Q: The target is a head-closure protein from an unclassified member of the Caudoviricetes, possibly just one domain of it, and the binder is an 86-residue minibinder.

Target sequence: MEVFKATKKPVTIEAIRFVETSRTQRKFGVSIEHNGMEVARFIGKPTRFPTVPDGTPQGKIVAVIETLEGDMHAELGDYIIKGVQGEFYPCKPEIFNATYNIHE

Starting design: MELVIVHLPETNKSVVMELEDLKEFFEELKEEGIEVVLISLDVEGMSEEEAQEKADELADEYGFEEIETNFYEGKSVFYSEINLKQ

In silico complex, binder last:
Amino acid sequence: MEVFKATKKPVTIEAIRFVETSRTQRKFGVSIEHNGMEVARFIGKPTRFPTVPDGTPQGKIVAVIETLEGDMHAELGDYIIKGVQGEFYPCKPEIFNATYNIHE
Amino acid sequence: MELVIVHLPETNKSVVMELEDLKEFFEELKEEGIEVVLISLDVEGMSEEEAQEKADELADEYGFEEIETNFYEGKSVFYSEINLKQ
């Protein structure tokens, strides 16, 4: 068996991007708004949005989605993809942009 | 400077602040009619036992019922749902 080249058959998937929608300086810190509720509705599973330290005062917001296989994590800016078998997984924006064309 | 993150459940809002400001912020949330929040705090560098002990100390100070340590990408973060209606 020799090494050969192949091209993957095209597939269309559904996705939503987890994004920050606004940011406001407050008396006691920074208020961050995002589309997490829309992401949770897309996935249809219980979701929480803790913020983890990342070396900045604000940290980074993470979506934690409970699944039967364990928790799935997505960061602000990630795409959440619904796979062809109905599975959900995060995809970094750089990888998503290199892999998919968005239909408008 | 110890940071805490407050997430307002059923909303798209999170607030990052210093832990020392948390009590005053809770009073603002109560005035706005917010009854429940999720808080999280970094416990990096602590053993699981040390993180739970810290969580217990914070629970006593703020009146929390239970705080669990959770992991994200090798980082320890505890978070708990807090009832502000007391």
């Amino acid at each position: 068996m020799e090494v050969f080249k192949a091209t993957k058959k095209p597939v269309t998937i559904e996705a939503i991007r987890f994004v920050e929608t606004s940011r406001t300086q407050r008396k006691f810190g920074v208020s961050i708004e995002h589309n997490g509720m829309e992401v949770a509705r897309f996935i249809g599973k219980p979701t929480r949005f803790p913020t983890v330290p990342d070396g900045t005062p604000q940290g980074k917001i993470v979506a934690v989605i409970e699944t039967l296989e364990g928790d799935m994590h997505a960061e602000l800016g990630d795409y959440i993809i619904k796979g062809v078998q109905g599975e959900f997984y995060p995809c970094k924006p750089e990888i998503f942009n290199a892999t998919y064309n968005i239909h408008e | 400077m110890e940071l805490v993150i407050v997430h307002l459940p059923e909303t798209n809002k999170s607030v990052v602040m210093e832990l020392e400001d948390l009590k005053e912020f809770f009073e603002e949330l109560k005035e706005e009619g917010i009854e429940v929040v999720l808080i999280s705090l970094d416990v990096e560098g602590m053993s699981e036992e040390e993180a739970q002990e810290k969580a217990d100390e914070l629970a006593d100070e703020y009146g929390f019922e239970e705080i669990e340590t959770n992991f994200y990408e090798g980082k320890s973060v505890f978070y708990s749902e807090i009832n502000l209606k007391q």

How does this design sit on the target?

A: Its second strand pairs with a target strand, as binder N12, S14 and V16 make backbone hydrogen bonds to target H34, I32 and V30. Its first helix meets target F28, while other strands lie across the target segment from R48 to P53. These structures, and every binding outcome drawn from them, are computed predictions rather than measurements.

Q: Each step mutates the parent, the best design so far. What does K13I, in the binder's second strand, do?

A: Predicted affinity decreases. The lysine lies against target E33, close to the like charge of target R26. Isoleucine removes that possible repulsion, but may suit such polar surroundings poorly. The variant cannot be placed reliably, so that is only an inference.

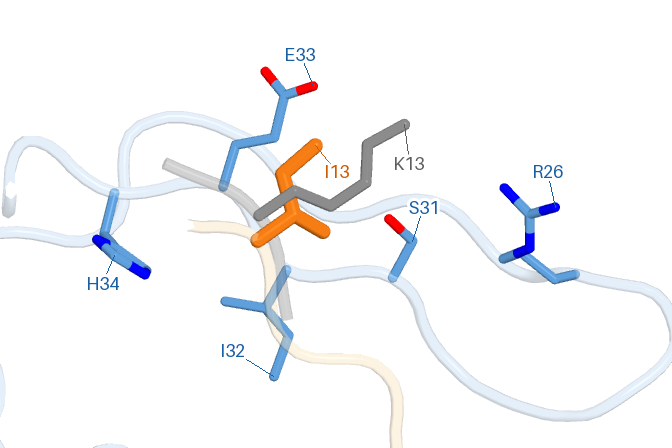
K13I is overlaid on the parent's pose near target R26 and E33, with the old side chain gray, the new one orange and target residues blue. Dashes in these pictures mark polar contacts in a single prediction; the description keeps to bonds found in a majority of the models.

Q: And L38T, in the third strand?

A: Predicted binding is about unchanged, so the parent stays. Leucine touches target R48, whereas the shorter threonine finds no lasting partner, and binder S40 loses its hydrogen bond to the backbone of target T51. The leucine contact appears dispensable.

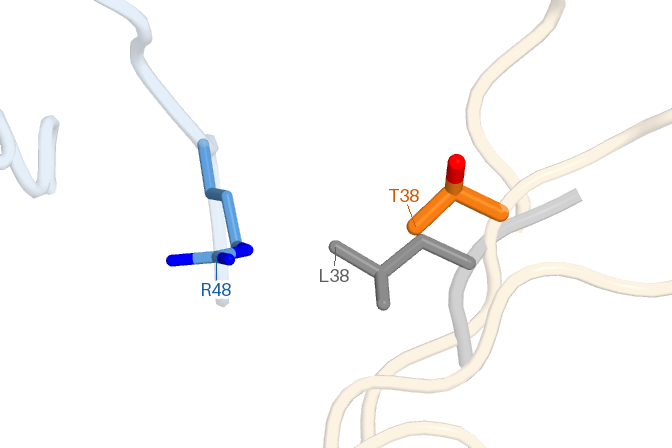
L38T is shown beside target R48.

Q: What about M17H/L38Q, in the second and third strands?

A: The pair is disfavored by the calculation. In the parent, the methionine rests against target F28 and the leucine against target R48. Both become more polar, which might cost hydrophobic contact, but there is no dependable model of the variant complex and neither mutation can be singled out.

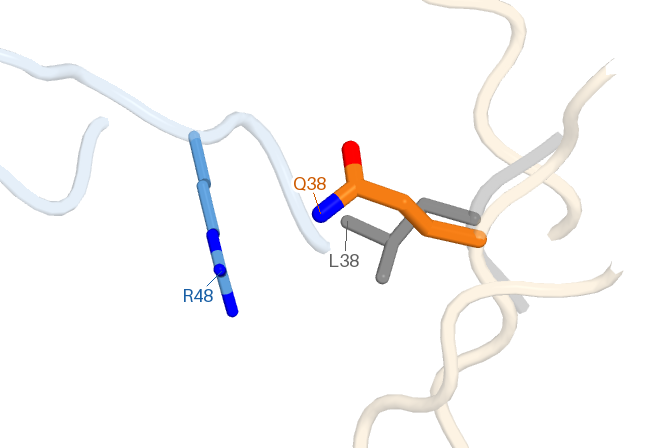
L38Q is overlaid on the parent's pose next to target R48.

Q: How does V16I/L38H fare, in the same two strands?

A: It brings a predicted gain and becomes the parent. Binder I16 keeps the backbone bond to target V30 and the contact with target Q58, and with its extra carbon also reaches target I32. Binder H38 gives up the contact with target R48 and makes no steady replacement. Fuller hydrophobic packing at position 16 is a plausible cause, though the mutations are not separated.

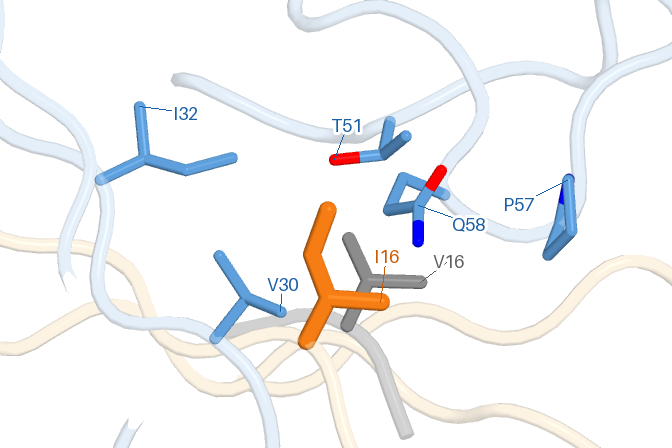
V16I appears among target V30, I32 and Q58.

Q: What happens with K13Y/V15M, both in the second strand?

A: Predicted affinity decreases sharply. The parent's K13 is near target R26, and its V15 touches target S31. Two bulkier side chains might disturb the strand pairing, but the variant's placement is too uncertain to show this.

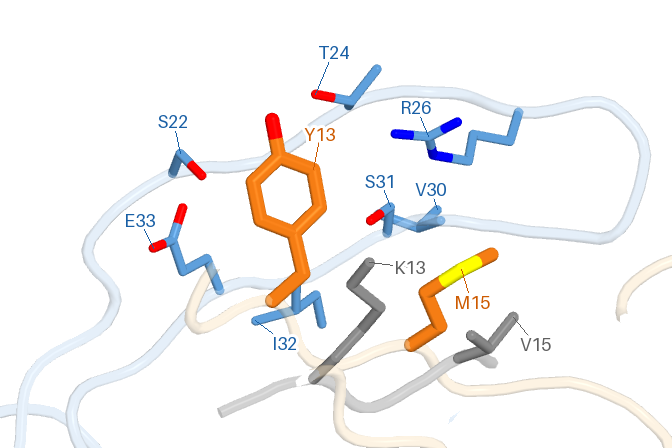
K13Y/V15M is shown with target R26, S31 and E33.

Q: And H7F, in the first strand?

A: This variant is predicted to bind better, and it is carried forward. Histidine touches only target F49, while phenylalanine reaches target H34 and M37 as well. As a lone mutation it earns the credit, probably because a larger, nonpolar ring better fills the space among two aromatic side chains and a methionine.

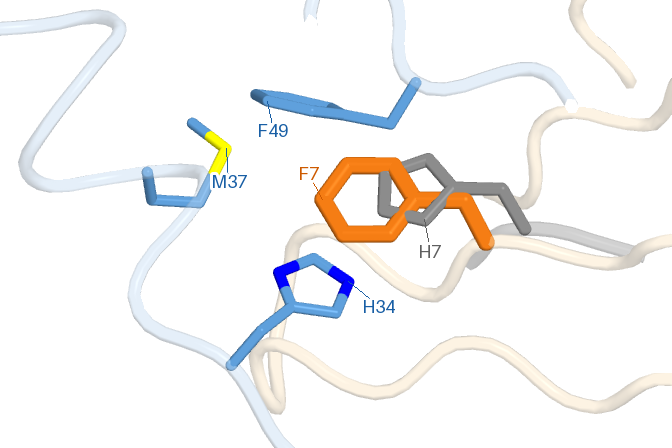
H7F is shown among target H34, M37 and F49.

Q: What does S14N do in the second strand?

A: It causes a large predicted loss. Asparagine keeps serine's hydrogen bonds to target I32 and H34, adds one to the backbone of target F49 and touches target I61. Nearby, however, binder N12 loses a hydrogen bond to the backbone of target H34 and its contact with target N35. The larger side chain may strain the strand pairing, though the contacts alone do not explain so large an effect.

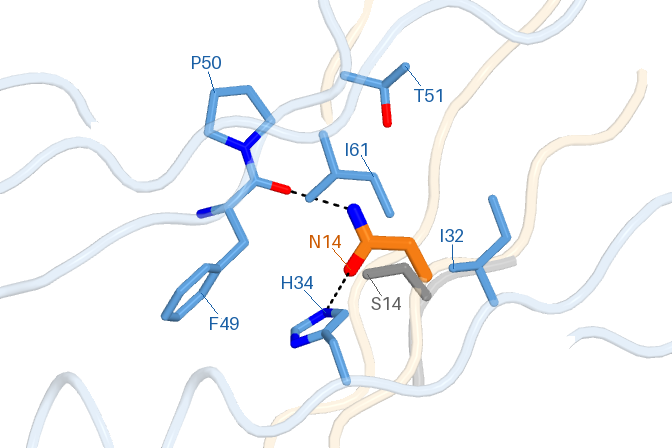
S14N appears with target I32, H34, F49 and I61.

Q: How about E24D, in the first helix?

A: Predicted affinity holds roughly level, and the parent keeps E24. The shorter aspartate still touches target F28, but the salt bridges from binder positions 24 and 28 to target K27 disappear. They seem to contribute little, as is common where water competes for charged groups.

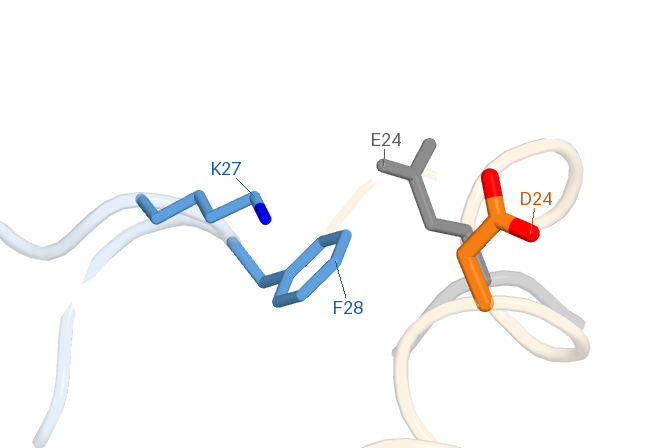
E24D is shown beside target K27 and F28.

Q: What comes of F7W/S14A?

A: The calculation strongly disfavors it. Tryptophan retains target F49 but loses target H34 and M37, suggesting that the bigger ring fits differently. Alanine preserves the backbone bond to target I32 but, lacking a hydroxyl, loses serine's hydrogen bond to target H34. Either change, or both, could be responsible.

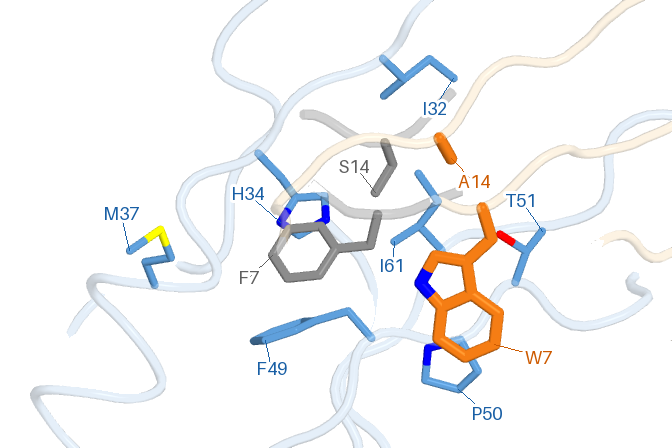
F7W/S14A is shown with target I32, H34, M37 and F49.

Q: And V15L/Y72V, in the second and fourth strands?

A: That design is predicted to bind worse. Leucine touches target S31 just as valine does. Binder Y72 has no consistent partner in this parent, whereas V72 meets target P50 and V64. These added contacts leave the loss unexplained.

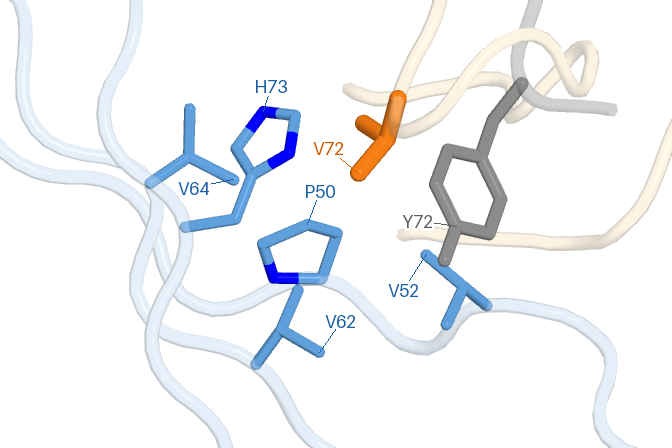
Y72V is shown near target P50 and V64, with the parent overlaid on the variant's pose.

Q: What about E24Q/Y79I, in the first helix and fifth strand?

A: The result is a predicted loss. Glutamine stays against target F28 but cannot form the salt bridge to target K27, and isoleucine loses tyrosine's contact with target R48. Since E24D sheds the same bridge with little effect, suspicion falls on Y79I, which removes a flat ring suited to lying against arginine. This step does not isolate it, however.

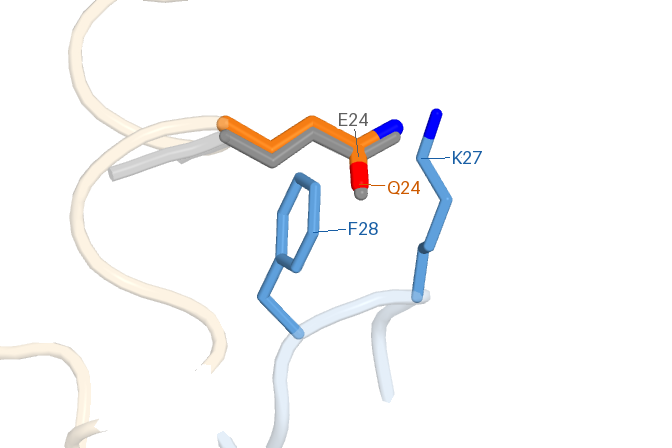
E24Q appears next to target K27 and F28.

Q: How does F7H/E18M turn out?

A: It is predicted to bind far worse, and its position on the target is unresolved. Restoring histidine removes the phenyl ring that spans target H34, M37 and F49, presumably undoing the earlier gain. Binder E18, in the second strand, has no regular target contact, but replacing it may add to the cost.

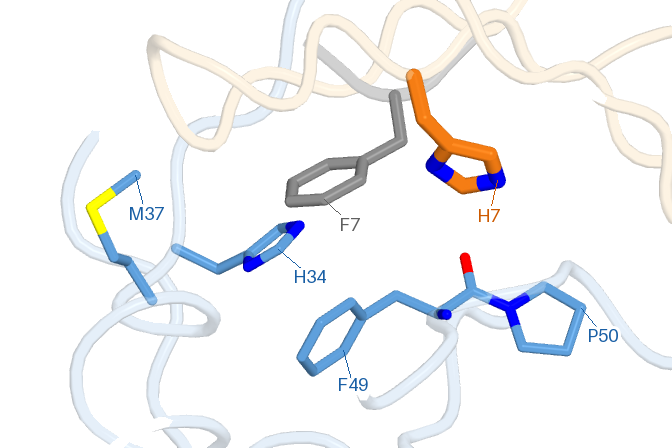
F7H is shown with target H34, M37 and F49.

Q: And F7L/E68K, in the first and fourth strands?

A: Predicted affinity decreases steeply. Leucine keeps only target F49 of phenylalanine's partners, while binder position 68 makes no persistent contact before or after. Hydrophobicity alone may therefore be insufficient at position 7, although the charge reversal at 68 could also matter.

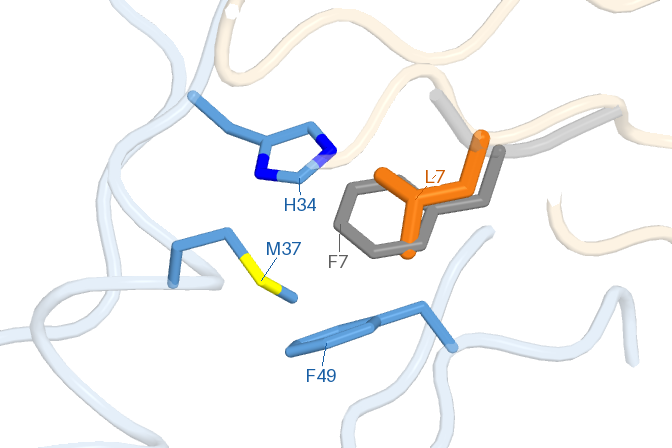
F7L appears among target H34, M37 and F49.

Q: What does K13R/D42V do, in the second and third strands?

A: It is favored by the calculation and becomes the parent. Arginine keeps lysine's contact with target E33 and adds a hydrogen bond to target S31, despite the like charge of target R26 nearby. Valine replaces an aspartate that has no steady partner in the parent, and settles against target T51 and P53, a surface that plausibly suits a small nonpolar group. Both mutations may contribute.

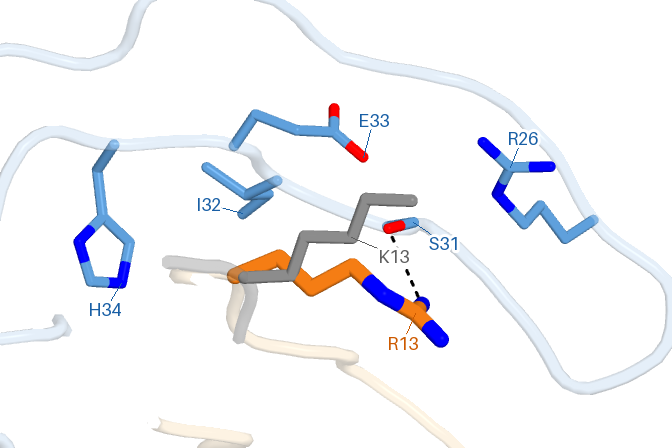
K13R is shown with target R26, S31 and E33.

Q: What about S14N/V77I, in the second and fifth strands?

A: A large predicted loss follows. Asparagine again reaches target F49 and I61, while binder I5 loses its own contact with target I61. Isoleucine at 77 touches target V52 instead of P53, and binder V42 also parts from that proline. Given its effect alone, S14N could account for much of this.

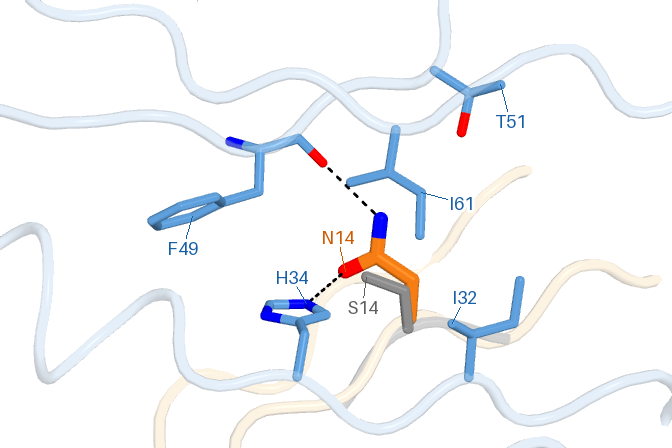
S14N is shown among target I32, H34, F49 and I61.

Q: And H38Q/K75Y, in the third and fifth strands?

A: Predicted affinity increases, and both mutations are kept. Where histidine has no stable partner, glutamine hydrogen-bonds to the backbone of target T47 and F49. Tyrosine, like the lysine before it, lies against target P53, and aromatic rings often stack well on proline. Either could supply the gain. Binder Q38 also appears in the disfavored M17H/L38Q, so that loss may reflect M17H or the different parent.

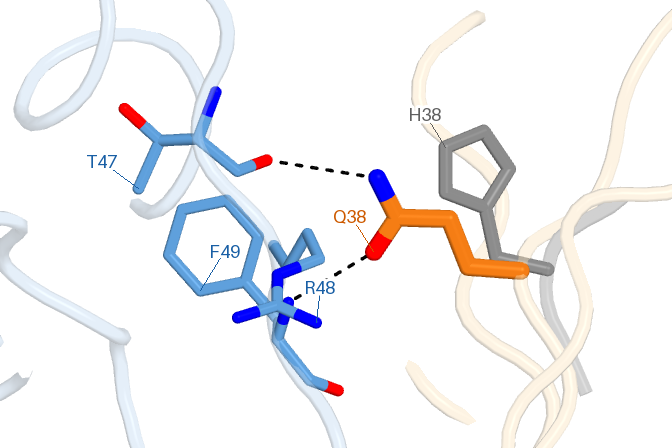
H38Q appears beside target T47, R48 and F49.

Q: How does S14K/F25M fare, in the second strand and first helix?

A: It is heavily disfavored by the calculation. In the parent, serine bonds to target I32 and H34, and phenylalanine rests against target F28. A long, charged lysine may not fit the serine's site, and methionine gives up an aromatic pairing, but no trustworthy arrangement emerges to support either idea.

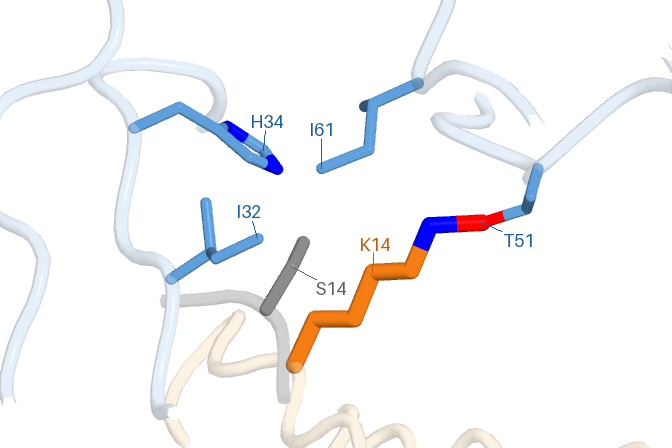
S14K is shown with target I32, H34, T51 and I61.

Q: Which design is best overall?

A: The one carrying H7F/K13R/V16I/L38Q/D42V/K75Y. It is predicted to bind far better than the start, with a confidently modelled interface.

Final design: MELVIVFLPETNRSVIMELEDLKEFFEELKEEGIEVVQISLVVEGMSEEEAQEKADELADEYGFEEIETNFYEGYSVFYSEINLKQ

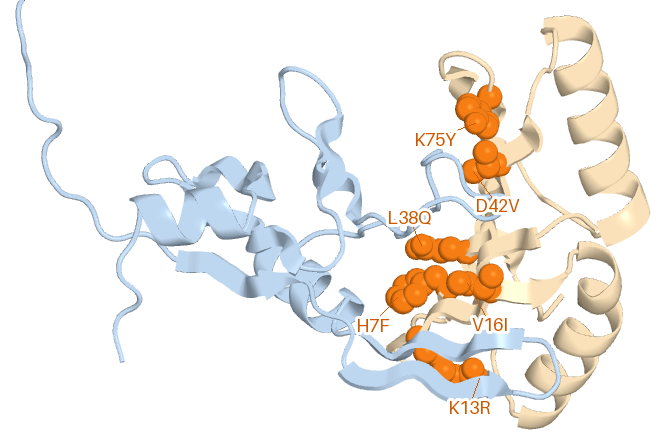
The final complex is shown with the target pale blue, the binder pale orange and the side chains that differ from the start as orange spheres.

Q: What does this target want from a binder?

A: The predictions favor a strand that pairs with target V30 to H34 through binder positions 12, 14 and 16. Along it, the best design has a hydrogen-bonding asparagine at 12, a long basic residue at 13, a small serine at 14 and a branched hydrophobic residue at 16. Beside that strand, phenylalanine at binder position 7, spanning target H34, M37 and F49, is the one gain traced to a single mutation.

The favored design also surrounds target F28 with binder M17, F25 and neighboring helix residues, covers target P53 with nonpolar and aromatic groups such as binder V42 and Y75, and lays binder Y79 against target R48. Binder Q38 offers an amide to the target backbone. Support for these choices, as for those at 13 and 16, comes from paired mutations and is less certain.

The predictions argue against asparagine at binder position 14 and isoleucine at 13. Every other replacement of binder S14, F7 or V15 also accompanies a predicted loss, though always alongside a second mutation. Salt bridges to target K27 seem optional, and extra contacts alone do not ensure better predicted binding.